Q: The target is DUF3168 domain-containing protein, from Coriobacteriia. Target sequence: MPRAVQRLSLAVFLGCLIDAIEQGTGTKCYDSPENRASPLYSVELQNTQPENTKTMYIDAISVWVHCISEPVRPYSNAKVLGMIQRLEQALADGFELPEPFSLYRTTFDGVQTLKKDETDEGHAIVGVTFRVCYGLRVK
The binder is an 87-residue minibinder, and it serves as the first reference. Starting sequence: GDDDVDMSDEEVEAFMRQFKYYYRMWFPRKLLNGEGDNPADLTMEAFLNTLSEAEVKELFGGKYSKKYVKKIIKKYLKLRDRRFAAQ

Computed backbone of the complex, before any changes:
């Protein structure tokens, strides 16, 4: 049996994404539910789905990015809204993946939820779908 | 209620750093399920109430009962209120 086309490691993808968020926003980004001081981003993988085209092998990787703003009183959404904007700006032009993988398309799926939590921190989830090309196909 | 926990302020903060990880994962899912019209249903205590005693022990190192964790949360919130009042 021929070997399946090699897909991008999710661990490698998440590492690249975390680096892109940190470099583009100046705010720490994590891939697990560990206690860290706000402000922070945290990436949560939701699912992956194949979305091959006629010419490309494509994985669609759907992610939630948690945006957690520093605690303030009186509370305002300004801090967490700023984090959302900076996140979108950091990811707008894509980011590099190791060869032979490339980021074909980034889709901002939107703010899934936003509310002040009991710790006086704003908490938003932004959905983002990354379509990664992992090879060319013919026909 | 009774916030007499045998923990220093620093120990309370350390425990709450761990507790907040799980609260932060739960909170947005609660909202996405259409739940959140009553703020009392979105508290850290409300989150704790979704966990069994066995789950609390597994997630937080087995040291404290659920009832004791409720006391830790109350002490933490008083510490936060005092810090904001001092600013």
């Amino acid at each position: 049996m021929p070997r399946a086309v090699q897909r991008l490691s999710l661990a490698v993808f998440l590492g690249c994404l975390i680096d892109a968020i940190e470099q583009g926003t100046g705010t720490k980004c994590y891939d697990s539910p560990e206690n860290r001081a706000s402000p922070l981003y945290s990436v949560e993988l939701q699912n992956t789905q194949p979305e091959n085209t006629k010419t490309m092998y494509i994985d669609a990787i759907s992610v939630w990015v948690h945006c957690i703003s520093e605690p303030v009183r009186p509370y305002s959404n300004a801090k967490v809204l700023g984090m959302i904007q900076r996140l979108e700006q950091a990811l707008a032009d894509g980011f590099e993946l190791p060869e032979p993988f490339s980021l074909y398309r980034t889709t901002f799926d939107g703010v899934q939820t936003l509310k002040k939590d009991e710790t006086d921190e704003g908490h938003a989830i932004v959905g983002v779908t990354f379509r990664v090309c992992y090879g060319l196909r013919v026909k | 209620g009774d916030d007499d926990v045998d923990m220093s302020d620093e120990e309370v903060e350390a425990f709450m750093r761990q507790f907040k990880y799980y609260y932060r994962m739960w909170f947005p899912r609660k909202l996405l399920n259409g739940e959140g019209d009553n703020p009392a249903d979105l508290t850290m205590e409300a989150f704790l109430n979704t966990l069994s005693e066995a789950e609390v022990k597994e997630l937080f190192g087995g040291k404290y009962s659920k009832k004791y964790v409720k006391k830790i949360i109350k002490k933490y919130l008083k510490l936060r209120d005092r810090r904001f009042a001092a600013q």
Structures and binding outcomes here are all calculated; none of them has been measured. Take L77K/R80L/F84Y, three swaps on the binder's last helix. In the reference, L77 rests against the target's E118, R80 touches P71 and hydrogen-bonds to the backbone of T119, and F84 covers P71, V72, R73 and D120. Suppose all three were present. Would this become a poorer binder of the target?

A: Yes, a poorer one, by the predictions. K77 gains a salt bridge with the target's E118, but L80 only grazes T119 and Y84 keeps R73 alone. The contact lost at 80 and 84 probably outweighs the new charge pair, though the three swaps can't be separated. The reference stays as it was.

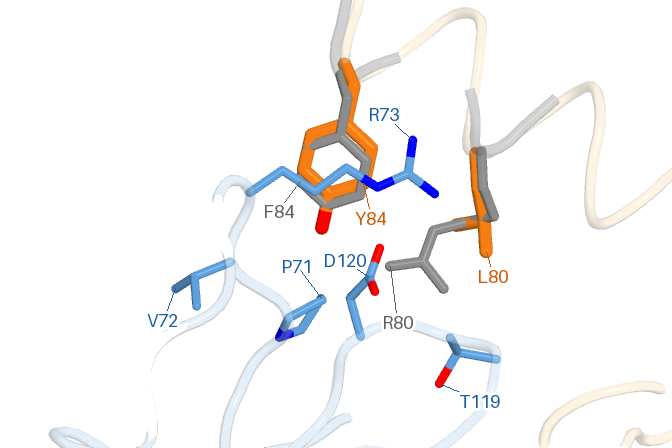
Close-up of F84Y and R80L near the target's P71, V72, R73, T119 and D120, with the old side chains gray, the new ones orange and the target's residues blue. In every panel, a dashed line is a polar contact in that particular model; the text follows the consensus of the predictions, so the two can differ.

Q: Next, R17I/L32H, both on the first helix. R17 lies against the target's N35 and its backbone hydrogen-bonds there too; L32 nestles among W64, Q112 and T113. Is this design predicted to be an improvement or a regression over the reference?

A: A regression, and a large one. I17 still touches N35 and adds R36, but the backbone hydrogen bond is gone. H32 keeps only W64, and Y23 elsewhere on the binder loses its hydrogen bond to the backbone of E118. A likely factor is that histidine is more polar than leucine and covers less of this greasy spot. Neither swap is kept.

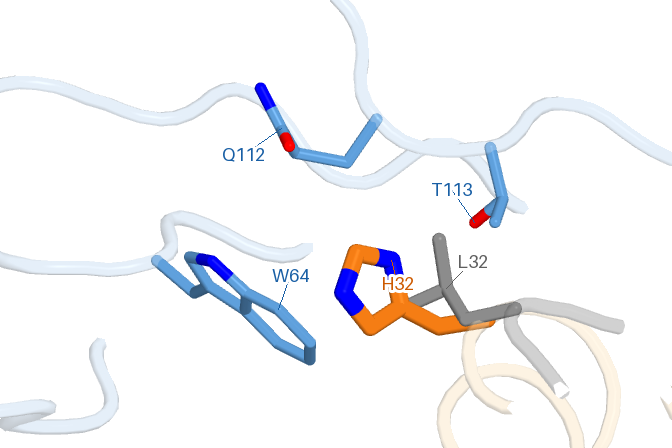
Close-up of L32H beside the target's W64, Q112 and T113.

Q: Now R17E/P28L, against the same reference. R17 has the N35 contacts just described, and P28, further along the helix, touches the target's H123 and I125. Judge the design: is binding to the target predicted to drop?

A: Yes, it drops, plainly. E17 finds no lasting partner on the target. L28 reaches P33, I68 and H123 but gives up I125. Nearby, the binder's R29 loses its salt bridge with the target's E44, which may account for part of the decline. The starting design remains the reference.

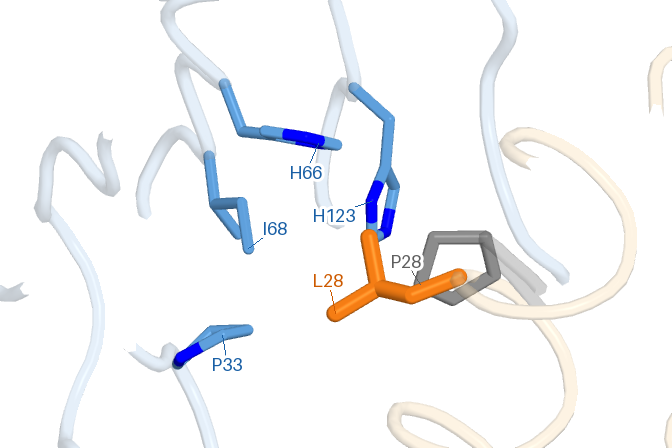
Close-up of P28L near the target's P33, H66, I68 and H123, with the old binder laid onto the new pose.

Q: Consider L31Q/M44A. L31, on the first helix, sits against the target's K115. M44, at the second helix, touches T119, and its backbone hydrogen-bonds to E118. What is the predicted binding consequence?

A: Much reduced binding. The model finds no dependable placement for this variant on the target, so there are no new contacts to read. Both swaps remove greasy surface, one by adding polarity and the other by shrinking the side chain, which may be why the interface fails to settle. The pair is dropped.

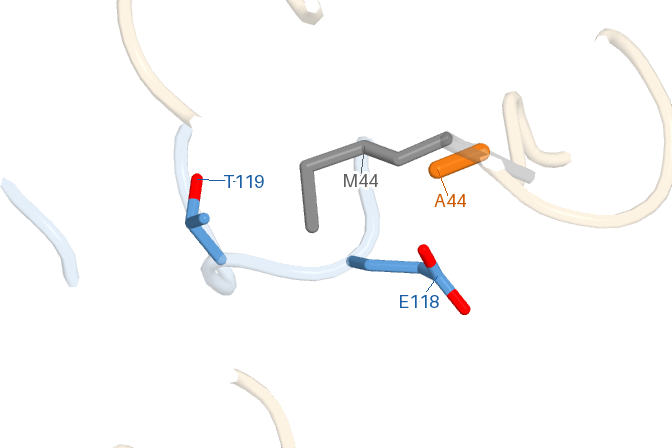
Close-up of M44A beside the target's E118 and T119.

Q: Then P28K/R29V, neighbours on the first helix. P28 touches the target's H123 and I125; R29 forms a salt bridge with E44 and lies against W64. What's the predicted effect on binding?

A: Negative, strongly so. Again the modelled complex has no trustworthy arrangement. Valine carries no charge, so it cannot replace arginine's pairing with E44, and that is one plausible cause. The effect of K28 can't be told apart from it. The reference is unchanged.

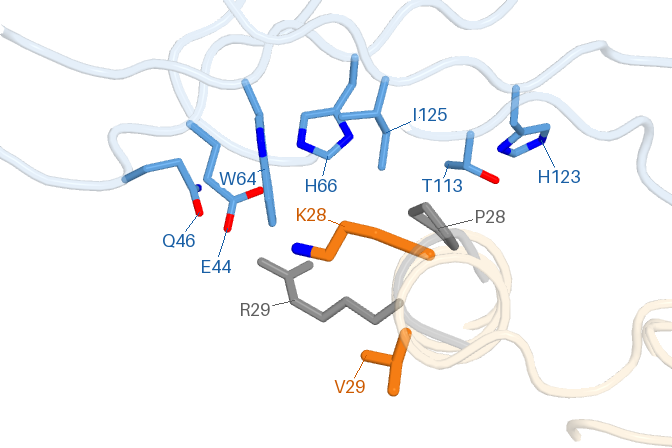
Close-up of P28K and R29V near the target's E44, Q46, W64, H66, T113, H123 and I125.

Q: Try K20M/F27P, also on the first helix. K20 touches the target's T119, while F27 spreads over K115, D117 and H123. Suppose both were present. Would the binder be expected to become a poorer one?

A: Yes, far poorer. M20 keeps its T119 contact, but P27 merely grazes D117. Y23 loses its hydrogen bond to the backbone of E118, while the backbone of R24 gains one to H123. The missing aromatic ring at 27 is the likeliest reason, since proline covers much less surface. Neither swap goes forward.

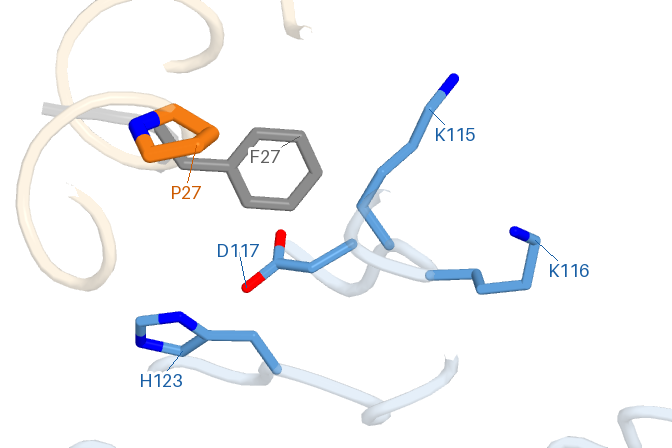
Close-up of F27P near the target's K115, K116, D117 and H123.

Q: What about M25T/L32Y? On the first helix, M25 touches the target's P33, and L32 has W64, Q112 and T113 around it. Do the predictions make this an improvement or a regression over the reference?

A: A regression, by a wide margin. No reliable pose emerges, so the new side chains can't be assigned contacts. Tyrosine is larger and more polar than leucine and may not suit the space at 32, but the loss of M25 could matter as well. The reference stands.

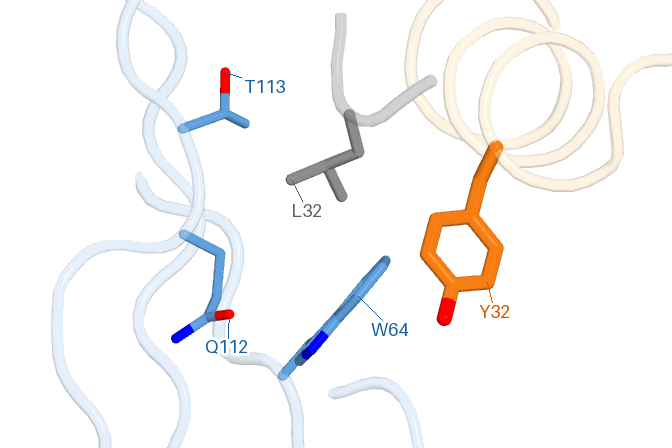
Close-up of L32Y near the target's W64, Q112 and T113, with the variant laid onto the earlier design's pose.

Q: Take P28A/Y68E/R83K. P28 touches the target's H123 and I125; Y68 and R83, on the last helix, have no lasting contact with the target. Is binding predicted to drop?

A: No, it climbs. A28 only brushes H66, H123 and I125, and E68 and K83 still touch nothing steadily. Elsewhere, L32 swaps Q112 for I125 and R80 now lies against T119, while R17 and Y21 lose contacts with N35. These mixed changes don't explain the gain, and no single swap can be credited. All three are carried forward, making this the new reference.

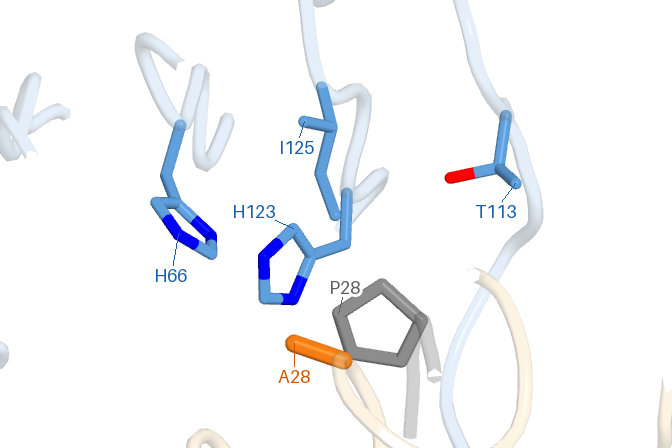
Close-up of P28A near the target's H66, T113, H123 and I125.

Q: On that reference, R24L/T43R. R24, on the first helix, forms a salt bridge with the target's E121, hydrogen-bonds to the backbone of R36 and touches I68. T43, in a loop, sits against E118. Summarise the predicted consequence for binding.

A: Greatly reduced binding. L24 touches only D117, while R43 keeps E118. Y23 also loses its contacts with D117 and the backbone of E118, and M25 loses P33. Uncharged leucine cannot pair with E121, which probably contributes heavily. Both swaps are discarded.

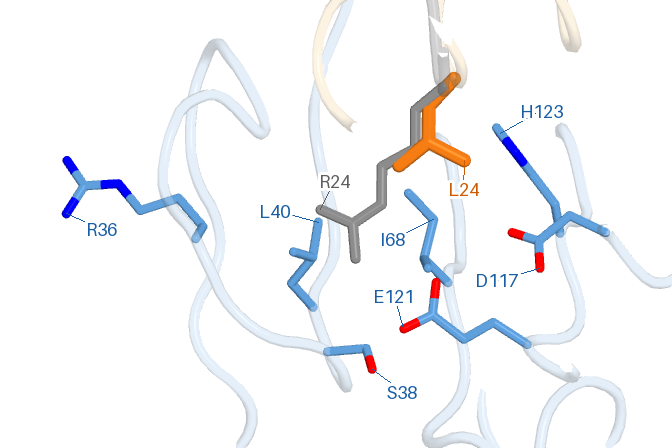
Close-up of R24L near the target's R36, S38, L40, I68, D117, E121 and H123.

Q: Next, A28R/E45D. A28 brushes the target's H66, H123 and I125, and E45, on the second helix, lightly meets E118. What's the predicted effect on binding?

A: Negative, though not drastically. R28 reaches P33 and H66 and hydrogen-bonds to S42, D45 still just meets E118, and Y21 gains N35. On paper that is more contact, so the contacts don't explain the decline. The reference keeps A28 and E45.

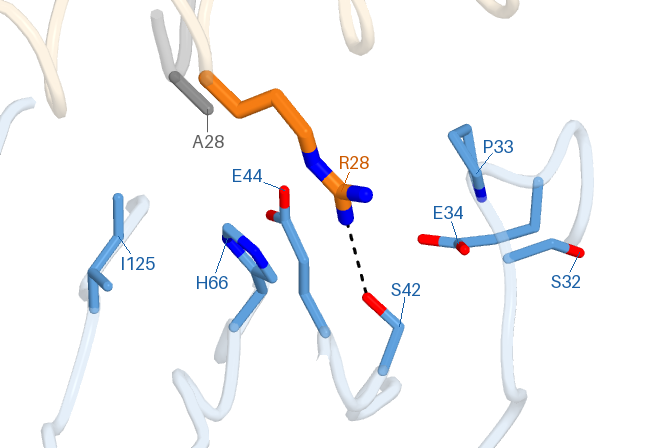
Close-up of A28R near the target's S32, P33, E34, S42, E44, H66 and I125.

Q: Now F27L/Y76F/F84V. F27 covers the target's K115, D117 and H123; on the last helix, Y76 grazes T119 and F84 covers P71, V72 and R73. Suppose all three were present. Would this be predicted to be a poorer binder?

A: Yes, much poorer. F76 makes firmer contact with T119, but L27 only skims D117 and H123, and V84 retains R73 alone. Y23 loses D117 and its hydrogen bond to the backbone of E118, outweighing, it seems, a few new contacts from R17, Y22 and R24. Smaller, non-aromatic side chains at 27 and 84 probably leave too much uncovered. None is kept.

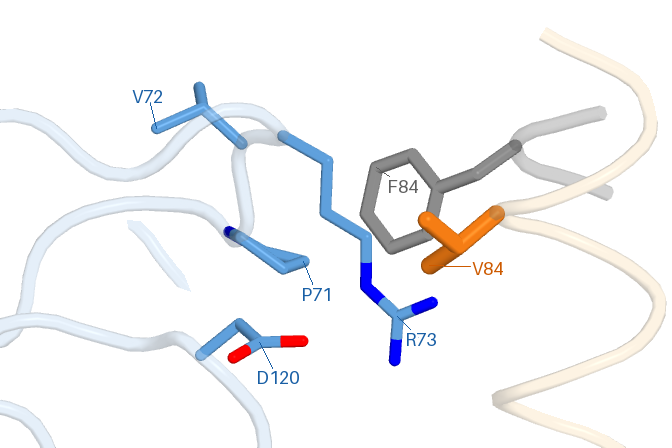
Close-up of F84V near the target's P71, V72, R73 and D120.

Q: Then Y23R/R29H on the first helix. Y23 touches the target's D117 and hydrogen-bonds to the backbone of E118; R29 holds a salt bridge with E44. Is the design predicted to be an improvement or a regression over the reference?

A: A regression, and a severe one. R23 forms a salt bridge with D117 but no longer bonds to E118. H29 makes a hydrogen bond to E44 and touches W64. K20, M25 and L42 lose their contacts with T119, P33 and K115 respectively. The new charge pair at 23 apparently doesn't make up for what tyrosine did, though H29 may share the blame. The reference is retained.

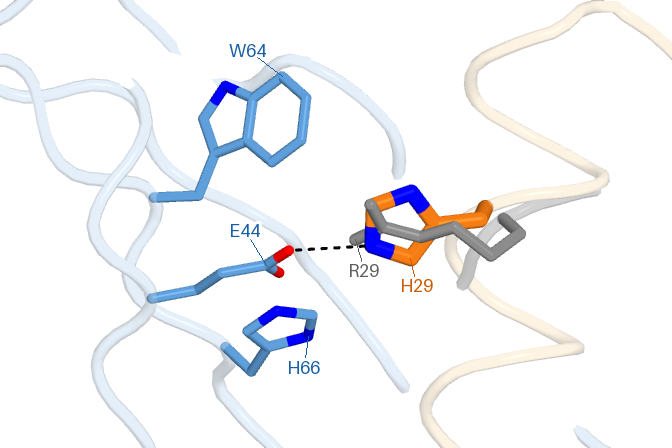
Close-up of R29H near the target's E44, W64 and H66.

Q: Consider Y21F/L32I/L77F. Y21 touches the target's P33 and E34, L32 lies against W64 and I125, and L77 skims E118. Judge the design: is binding predicted to drop?

A: Yes, it drops a long way. F21 keeps P33 but loses E34, I32 adds T113, and F77 sits more firmly on E118. M25 loses P33. Phenylalanine lacks tyrosine's hydroxyl, which may hurt at 21, but the contacts don't account for so large a fall. All three swaps are set aside.

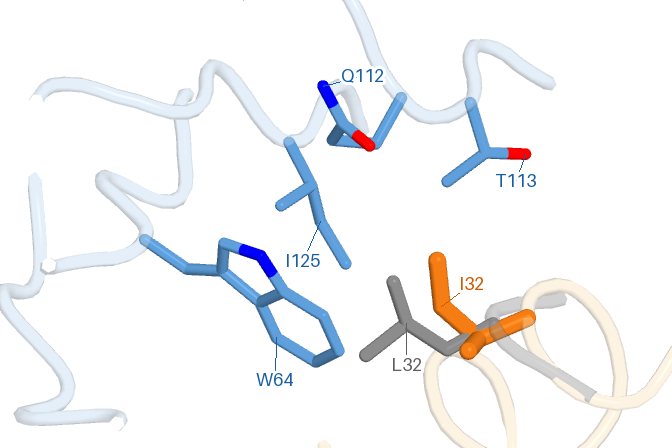
Close-up of L32I near the target's W64, Q112, T113 and I125.

Q: Take Q18G/R80L. On the first helix, Q18's backbone hydrogen-bonds to the target's N35. On the last, R80 touches T119 and hydrogen-bonds to its backbone. What is the predicted binding consequence?

A: Enhanced binding. G18 keeps the backbone bond to N35, and L80 still touches T119 but without the hydrogen bond. K20 gains a hydrogen bond to T119 and Y21 one to S32, while M25 loses P33. Those two new bonds may help; which swap deserves credit is unknown. Both are carried forward, and this design becomes the reference.

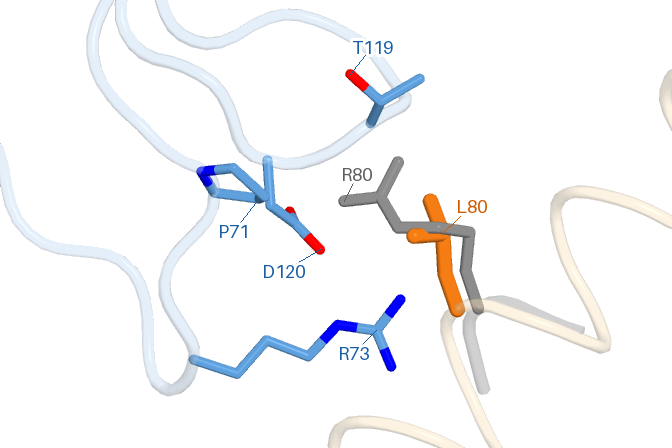
Close-up of R80L near the target's P71, R73, T119 and D120.

Q: Against it, Y23K/R24H. Y23 touches the target's D117 and hydrogen-bonds to the backbone of E118; R24 pairs with E121, bonds to the backbone of R36 and touches I68. What's the predicted effect on binding?

A: Negative, plainly. K23 forms a salt bridge with D117, and H24 touches I68 and H123 but loses E121 and R36. G18 and K20 also lose their bonds to N35 and T119, despite new contacts from R17, Y21 and Y22. Losing arginine's charge pair with E121 is a likely part of the cause. The reference holds.

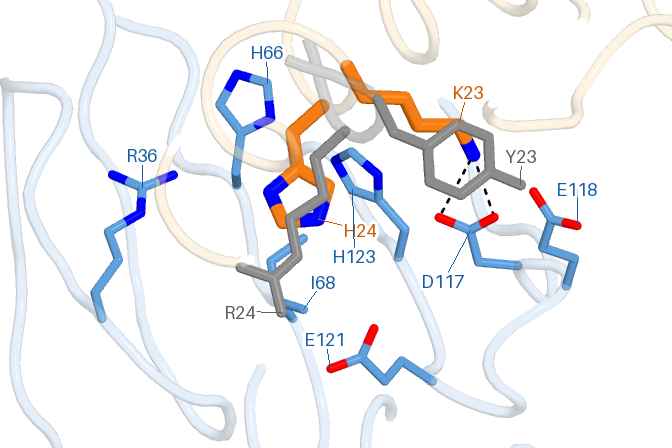
Close-up of R24H and Y23K near the target's R36, H66, I68, D117, E118, E121 and H123.

Q: And R29H/T43N/F84M? R29 pairs with the target's E44, T43 sits against E118, and F84 covers P71, V72 and R73. Suppose all three were present. Would the binder be predicted to become a poorer one?

A: Yes, far poorer. H29 hydrogen-bonds to E44, N43 keeps E118, and M84 loses P71. Y21 and Y23 lose their hydrogen bonds to S32 and the backbone of E118, though L32, P39 and M44 gain contacts. Replacing the aromatic ring at 84 may be part of it, but the swaps can't be untangled. The reference is unchanged.

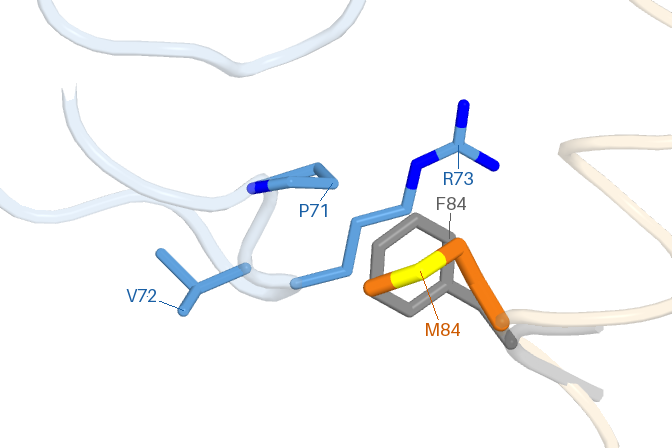
Close-up of F84M near the target's P71, V72 and R73.

Q: So which design ends up best?

A: The one with P28A/Y68E/R83K and Q18G/R80L combined, predicted to bind far better than the start. Final sequence: GDDDVDMSDEEVEAFMRGFKYYYRMWFARKLLNGEGDNPADLTMEAFLNTLSEAEVKELFGGKYSKKEVKKIIKKYLKLLDRKFAAQ

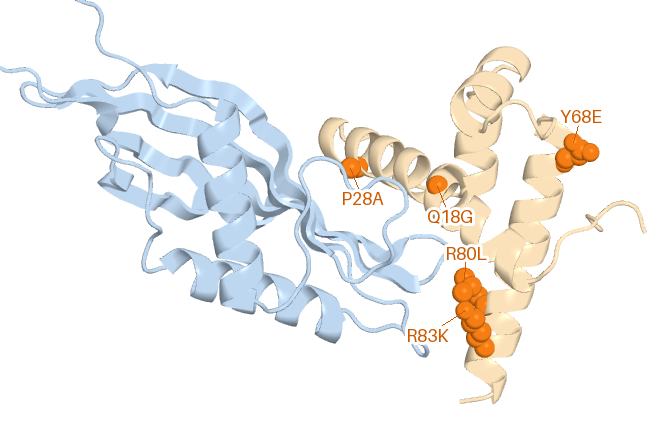
The whole final complex, with the target pale blue, the binder pale orange and the side chains that differ from the start shown as orange spheres.

Q: What does this target want from a binder?

A: The predictions favor a first helix that does most of the work. They favor arginine at 24, where it meets the target's E121 and the backbone of R36, and at 29, where it pairs with E44; every replacement tried at either lost. F27 and F84 are best left as phenylalanine, covering K115, D117 and H123 at one end and P71, V72 and R73 at the other. Leucine suits 32, beside W64 and I125: histidine, tyrosine and isoleucine all came in losing designs. Tyrosine suits 23, where lysine and arginine each gained a salt bridge with D117 yet still lost.

Position 28 seems to prefer something small, since alanine arrived in an improved design while lysine, leucine and arginine did not. Leucine at 80 is less certain, appearing in one losing design and one winning one. What to avoid is trimming the aromatic residues, removing the arginines' charge, or counting a new contact as a gain in itself. Because swaps always came in groups, these are leanings rather than proofs for any single position.